Interviewer: The target is a PaaI family thioesterase from an unclassified Sphingomonas.

Target sequence: MNTSPDPQLVRAALEQVSASQGFNAWLKVGIVDLHTDGVTIEVELRAELSQHHGAAHGGIVGALADTAASWAAATVAGDVRTASYTIHFLKAARGTRLRAVGTVLKAGRRQVSVEVKVHAGDGGDDWGAPVAVMLASVAPVAN

Starting binder: SELERLKREIIRDIREIFGRIMEKYGKHPAFNFLENNALAVFENPDASLAELKSALSILVKQIGALKEAAGGFPPEIQAVYDRLKRSLSELLAM

A model of the two together, with the target as the first chain:
């Protein structure tokens, strides 16, 4: 009875998942955790991802959130495509890293609803309150 | 056609190798992601030959990374990986 997959193989597979899409590879998205109904991803807040005052560009915050929504939905729906989302920017995204946590709220036949919270921090244990929240509608790719 | 036969063989082998990987090393959504990303291309009737070549090339590299992390594959998994590599050679020749 093996209830835990081989951690070295899982790490290698996660690295391949994050490298498999050109934009996410360019952004250097790292997967912190992936499970049914959810994902946690991070990216280093490099200088070119920042706007003025050292905060992450809102478009980058949105792109990370969209990736989290899509990957969380994919754990229950396979290949997916974002249909729509609403994002609310709550405060400036300052720090050395961004973290997005995607959680499936409901997996319907035509639509997976996902909530994403984005945090900015320095990679420690305390990420504080979200800098943005997203509610996304993610559609399974039709066959 | 020869392409359609090859696509069916590739789809079968994709399902087989990830099934054997999960049987040997345990189930995890990351393996399903890699499998489904490849199947999404090969099961798409509108995928171009260039898209098929790219998808299989990427998959073979991804499975190679898993092989390295595992320290090698047991024979039953290696056999399917070898078939996929041969299919890639055939596909690239088209």
């Amino acid at each position: 009875m093996n209830t835990s997959p081989d951690p070295q193989l899982v790490r290698a597979a996660l690295e391949q998942v994050s490298a498999s899409q050109g934009f996410n590879a360019w952004l250097k998205v790292g997967i912190v955790d992936l499970h049914t109904d959810g994902v946690t991803i991070e990216v280093e807040l490099r200088a070119e991802l920042s706007q003025h005052h050292g905060a992450a560009h809102g478009g980058i915050v949105g792109a990370l959130a969209d990736t989290a929504a899509s990957w969380a939905a994919a754990t229950v729906a396979g290949d997916v495509r974002t249909a729509s989302y609403t994002i609310h920017f709550l405060k400036a995204a300052r720090g050395t890293r961004l973290r997005a946590v995607g959680t499936v709220l409901k997996a319907g036949r035509r639509q997976v609803s996902v909530e994403v919270k984005v945090h900015a921090g320095d990679g420690g244990d305390d990420w504080g309150a979200p800098v943005a929240v997203m509610l996304a509608s993610v559609a399974p790719v039709a066959n | 056609s020869e392409l359609e036969r090859l696509k069916r063989e590739i789809i079968r082998d994709i399902r087989e190798i990830f099934g054997r990987i999960m049987e040997k090393y345990g189930k995890h959504p990351a393996f399903n992601f890699l499998e489904n990303n490849a199947l999404a291309v090969f099961e798409n009737p509108d995928a171009s030959l260039a898209e098929l070549k790219s998808a299989l090339s990427i998959l073979v590299k991804q499975i190679g990374a898993l092989k390295e992390a595992a320290g090698g594959f047991p024979p039953e998994i290696q056999a399917v990986y070898d078939r996929l590599k041969r299919s890639l050679s055939e596909l690239l020749a088209m």

How does this minibinder sit?

Designer: Its second helix and the preceding loop cover a largely hydrophobic target patch including Leu9, Val10, Ala13 and Val17, while its third helix reaches target Gln16. All structures and outcomes here are computed, not measured.

Interviewer: Binder Phe31 rests on target Leu9, Val10 and Ala13. Would you keep p.Phe31Leu?

Designer: Drop it; predicted binding suffers greatly. Leucine loses Val10, probably covering less of the patch than the ring does.

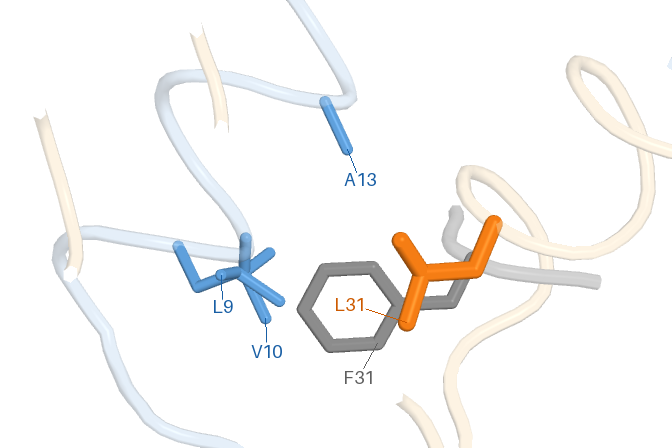
The p.Phe31Leu replacement beside target Leu9, Val10 and Ala13, with the old side chain gray, the new orange and target residues blue. These views use one predicted model apiece and draw its polar contacts as dashes; some don't hold up in repeat predictions, and the text doesn't count them.

Interviewer: Binder His28 lies against target Pro5 and Val10. How does p.His28Phe compare with the template, our best design so far?

Designer: It falls far short in the prediction, with no reliable placement. This pocket may need a smaller or more polar ring.

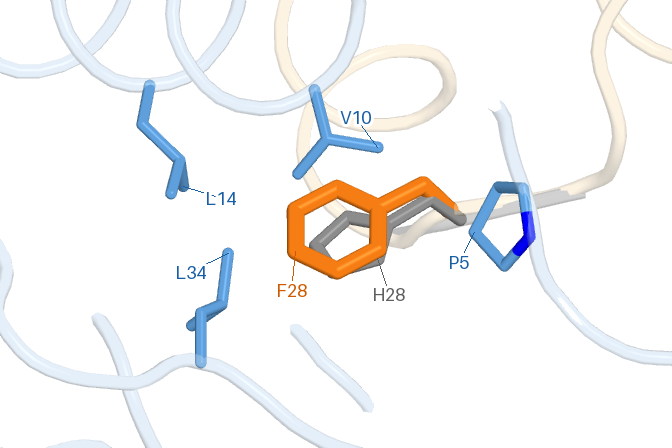
The p.His28Phe mutant overlaid on the template's pose, near target Pro5, Val10, Leu14 and Leu34.

Interviewer: Binder Pro29 meets target Leu34 and His35. Does p.Pro29Asn preserve binding?

Designer: No, predicted binding drops sharply. Asparagine makes no lasting contact, and binder Phe33 loses target Trp71 and Thr75. Proline's rigidity may position the second helix.

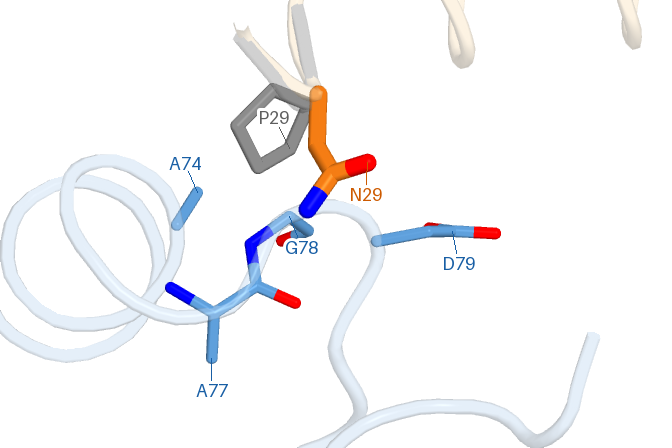
The p.Pro29Asn site near target Ala74, Gly78 and Asp79, with the old binder overlaid on the new pose.

Interviewer: Binder Ala30 nestles against target Ala13 and Leu14. What is the effect of p.Ala30Pro?

Designer: Very unfavourable, as modelled, and the pose is uncertain. Proline may distort the backbone here.

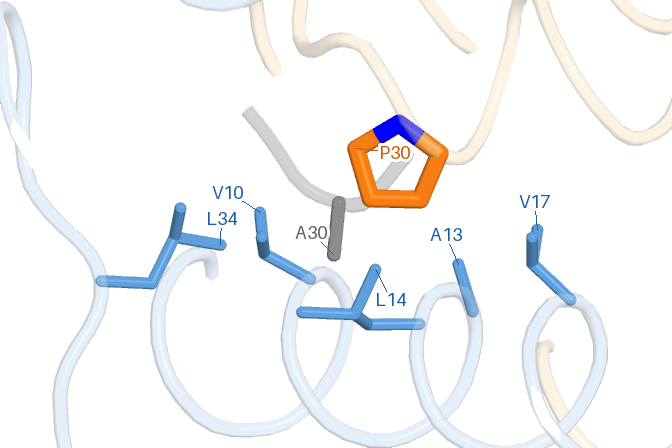
The p.Ala30Pro replacement near target Val10, Ala13 and Leu14.

Interviewer: Binder Leu66 touches target Leu9, Ala12 and Ala13. Would p.Leu66Ile be better or worse?

Designer: Worse, by prediction. Isoleucine keeps only Leu9, and neighbouring contacts rearrange. Branching nearer the backbone probably costs it reach.

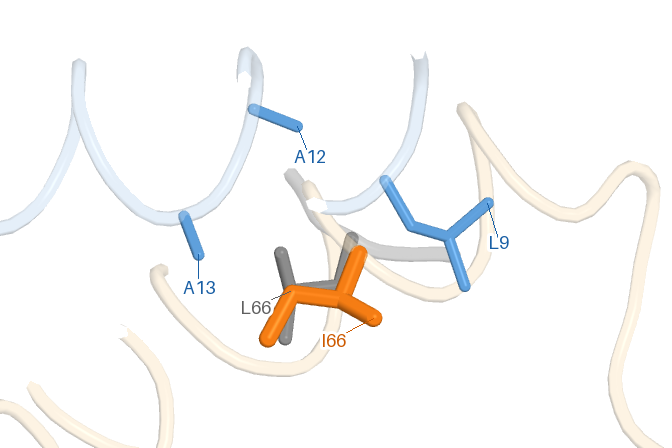
The p.Leu66Ile replacement beside target Leu9, Ala12 and Ala13.

Interviewer: Binder Gly26 and Ala70 graze target Pro5 and Leu9 respectively, and binder Ala40 meets target Asp79. Keep or drop p.Gly26Ser + p.Ala40Glu + p.Ala70Val?

Designer: Drop it; predicted binding is far poorer, without a dependable pose. Glutamate could repel Asp79, but no single replacement can be blamed.

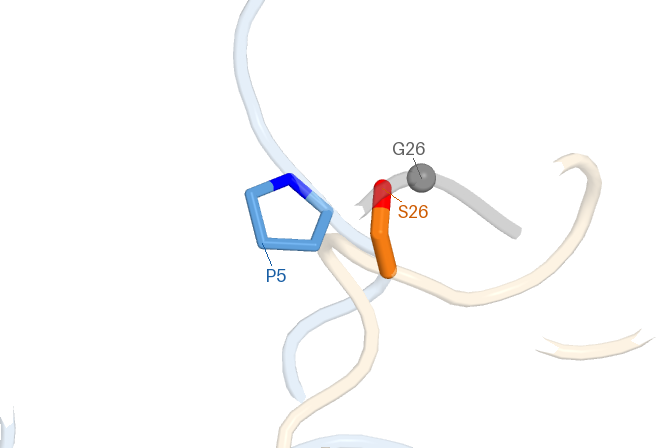
The p.Gly26Ser site near target Pro5, with the mutant overlaid on the template's pose.

Interviewer: Next is p.Phe31Tyr + p.Leu34Glu + p.Ala70Asp. Binder Phe31 and Ala70 border target Leu9, and binder Leu34 covers target Ala13, Gln16 and Val17. Does it match the template?

Designer: It is predicted to fall far short, with no trustworthy placement. Polar and charged groups probably suit this oily surface badly, though their effects aren't separated.

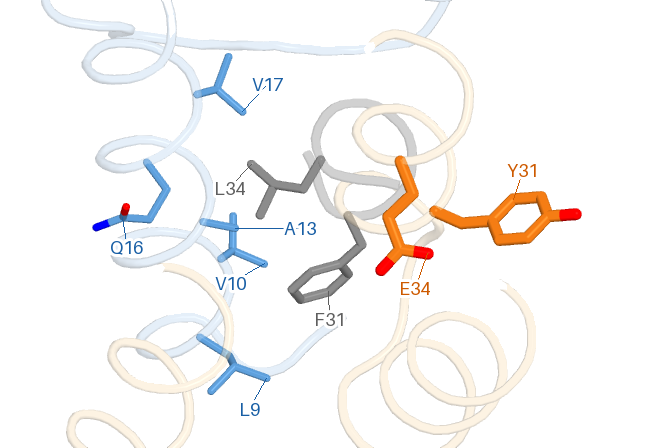
The p.Leu34Glu and p.Phe31Tyr replacements overlaid on the template's pose, near target Leu9, Ala13, Gln16 and Val17.

Interviewer: Binder Gln62 leans on target Gln16. Is binding preserved with p.Gln62Ser?

Designer: Preserved and improved in the model, so this becomes the template. Serine hydrogen-bonds to Gln16, its short side chain apparently well placed for that amide. Binder His28 also gains target Leu34.

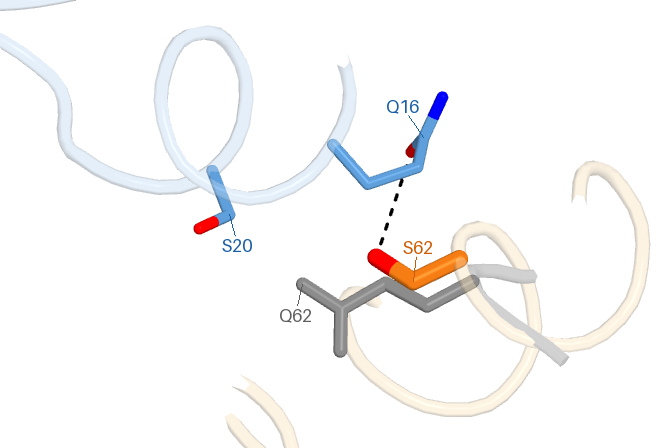
The p.Gln62Ser replacement near target Gln16 and Ser20.

Interviewer: Binder Arg15 has no regular partner, Phe33 touches target Val17, Leu34, Trp71, Ala74 and Thr75, and binder Glu43 brushes target Asn143. What does p.Arg15Lys + p.Phe33Ile + p.Glu43Arg do?

Designer: Predicted binding improves, and all three enter the template. Ile33 keeps only Val17, Leu34 and Ala74, while the other positions gain nothing. The contacts neither explain the improvement nor single out a replacement.

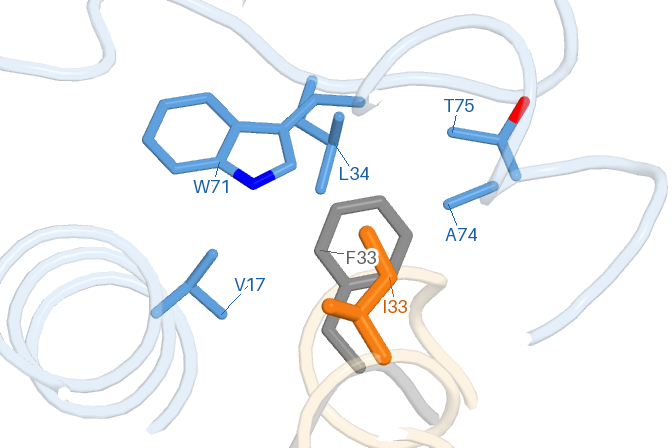
The p.Phe33Ile replacement among target Val17, Leu34, Trp71, Ala74 and Thr75.

Interviewer: Binder Glu2, in the first helix, makes no consistent target contact. Would p.Glu2Arg help or hurt?

Designer: Neither, by prediction, so the template stays. Arginine finds no partner either, presumably lying too far away.

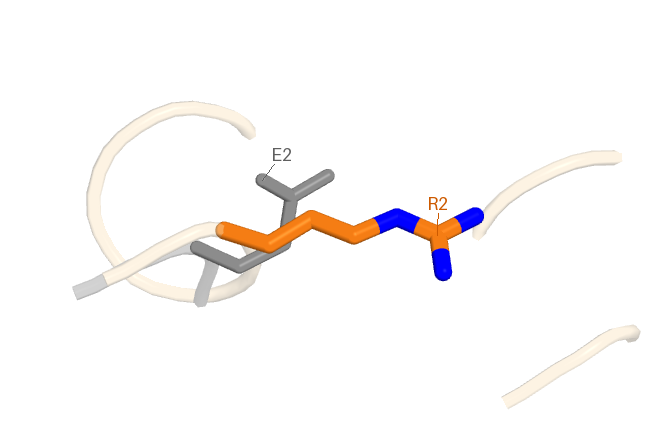
The p.Glu2Arg replacement, with no target residue close enough to draw.

Interviewer: Back to binder Ala30, against target Ala13 and Leu14. Would you keep p.Ala30Val?

Designer: Either way; predicted binding hardly shifts, and the template retains alanine. Valine adds target Val10 and Leu34, and binder Phe31 picks up Val10, but binder Ile58 loses target Ser20. These may cancel out.

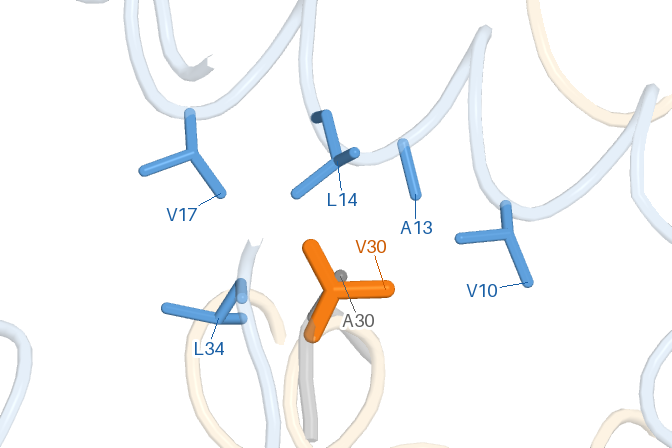
The p.Ala30Val replacement among target Val10, Ala13, Leu14 and Leu34.

Interviewer: Besides that alanine, binder Lys61 skims target Gln16 and binder Ala65 rests on it. How does p.Ala30Ile + p.Lys61Leu + p.Ala65Gln compare?

Designer: Its computed binding falls far short. Ile30 additionally reaches target Val10, Val17 and Leu34, and Gln65 keeps Gln16, but Leu61 disengages. Binder Ala40 and Ile58 lose target Asp79 and Ser20. Added bulk may shift the binder, though the source is unclear.

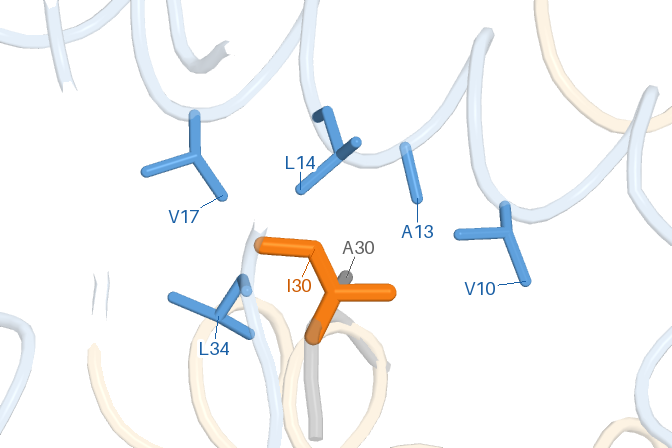
The p.Ala30Ile replacement among target Val10, Ala13, Leu14, Val17 and Leu34.

Interviewer: Binder His28 now touches target Pro5, Val10 and Leu34, hydrogen-bonding to the Leu34 backbone. Does binding survive p.His28Ile?

Designer: It is predicted to be greatly reduced, with no convincing pose. Like phenylalanine, isoleucine cannot supply that side-chain hydrogen bond, a plausible shared cause.

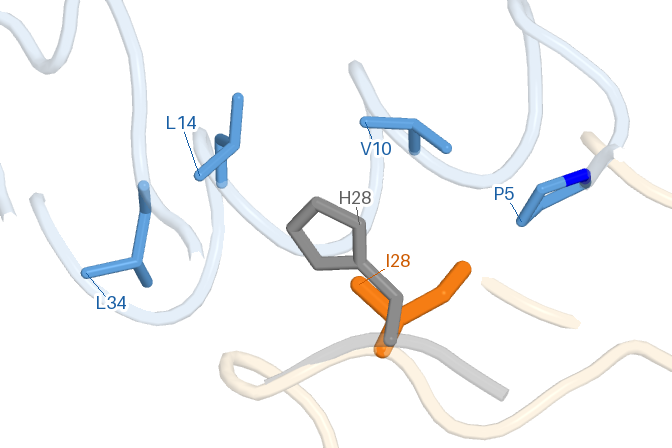
The p.His28Ile replacement near target Pro5, Val10, Leu14 and Leu34.

Interviewer: Binder Ala40 sits against target Asp79. How would you characterise p.Ala40Ser?

Designer: Favourable: modelled binding improves, making this the template. Serine hydrogen-bonds to Asp79, and its backbone bonds to target Asn143. A small hydroxyl seems to suit the carboxylate.

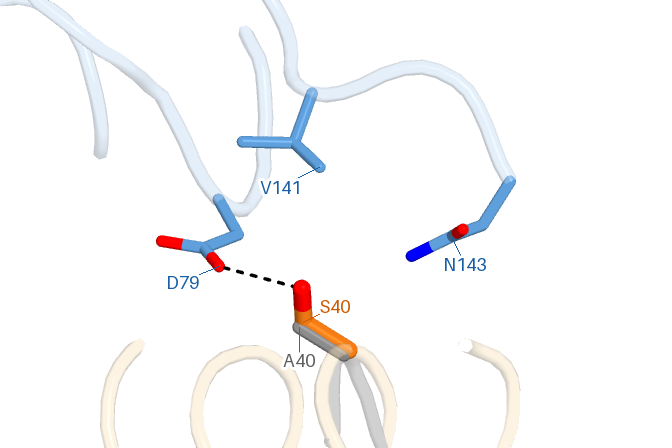
The p.Ala40Ser replacement near target Asp79, Val141 and Asn143.

Interviewer: Binder Phe31 currently covers target Leu9 and Ala13. Is p.Phe31Gly better or worse?

Designer: Much worse in the prediction, with an unresolved pose. Glycine removes the hydrophobic side chain and may loosen the helix. Together with the leucine mutant, this suggests the ring matters.

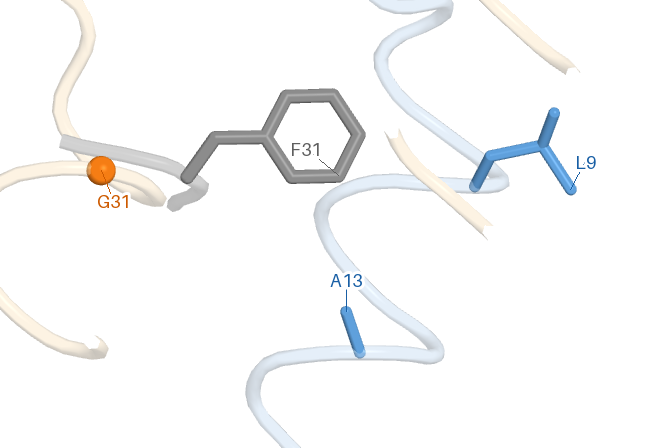
The p.Phe31Gly replacement beside target Leu9 and Ala13.

Interviewer: Binder His28 still meets target Pro5, Val10 and Leu34. Keep or drop p.His28Asn?

Designer: Drop it; predicted binding suffers. Asparagine holds only Val10, without the hydrogen bond. Binder Phe31 gains target Pro5, but binder Tyr25 loses its backbone bond to target Asp6. Histidine's shape probably matters alongside its polarity.

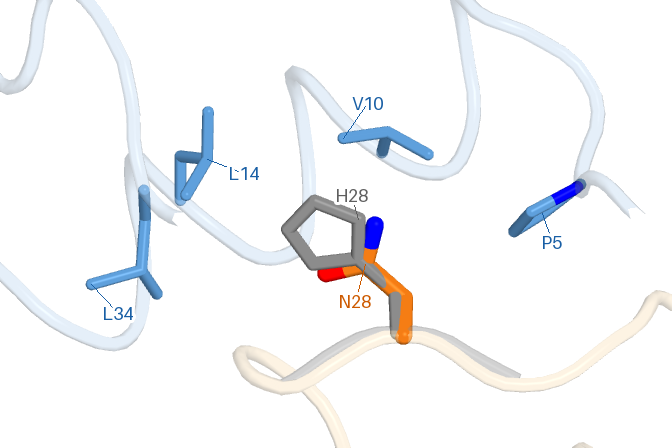
The p.His28Asn replacement near target Pro5, Val10, Leu14 and Leu34.

Interviewer: Binder Ala65 lies against target Gln16. Where does p.Ala65Ser stand against the template?

Designer: It retains about the same predicted binding, and the template is unchanged. Serine adds a hydrogen bond to Gln16, perhaps only repaying the cost of shedding water.

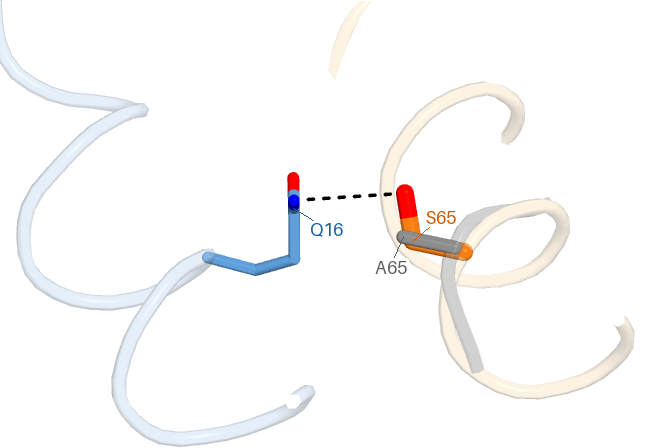
The p.Ala65Ser replacement beside target Gln16.

Interviewer: Which design comes out best overall?

Designer: The one carrying p.Arg15Lys + p.Phe33Ile + p.Ala40Ser + p.Glu43Arg + p.Gln62Ser. Its predicted binding is far better than the starting design's, with a confidently modelled interface.

Final binder: SELERLKREIIRDIKEIFGRIMEKYGKHPAFNILENNALSVFRNPDASLAELKSALSILVKSIGALKEAAGGFPPEIQAVYDRLKRSLSELLAM

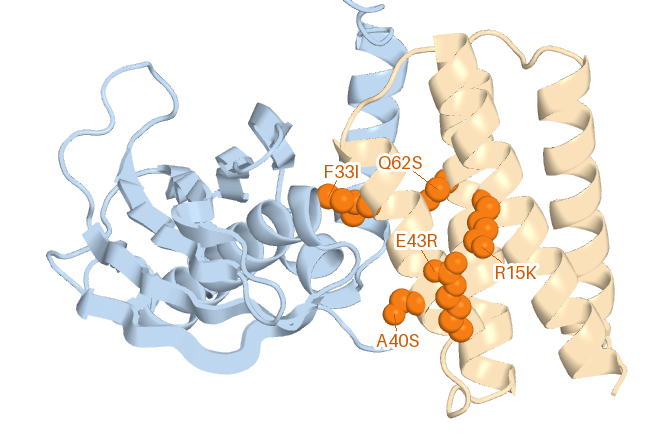
The final complex, with the target pale blue, the binder pale orange and side chains differing from the start as orange spheres.

Interviewer: What does this target want from a binder?

Designer: The predictions favor a closely fitted hydrophobic centre: binder Phe31 and Leu66 over target Leu9 and Ala13, alanine or valine at binder position 30, and binder Ile33 and Leu34 against target Val17. Beside it, they favor binder Pro29 and a histidine at 28 that hydrogen-bonds to the backbone of target Leu34. At the edges, they favor small hydroxyls, with binder Ser62 facing target Gln16 and binder Ser40 facing target Asp79.

They argue against shrinking binder Phe31, replacing His28 or Pro29, and putting proline at 30 or isoleucine at 66. More tentatively, since those replacements come in groups, they discourage acids facing the hydrophobic patch or target Asp79. Extra contacts or hydrogen bonds alone don't guarantee a predicted gain.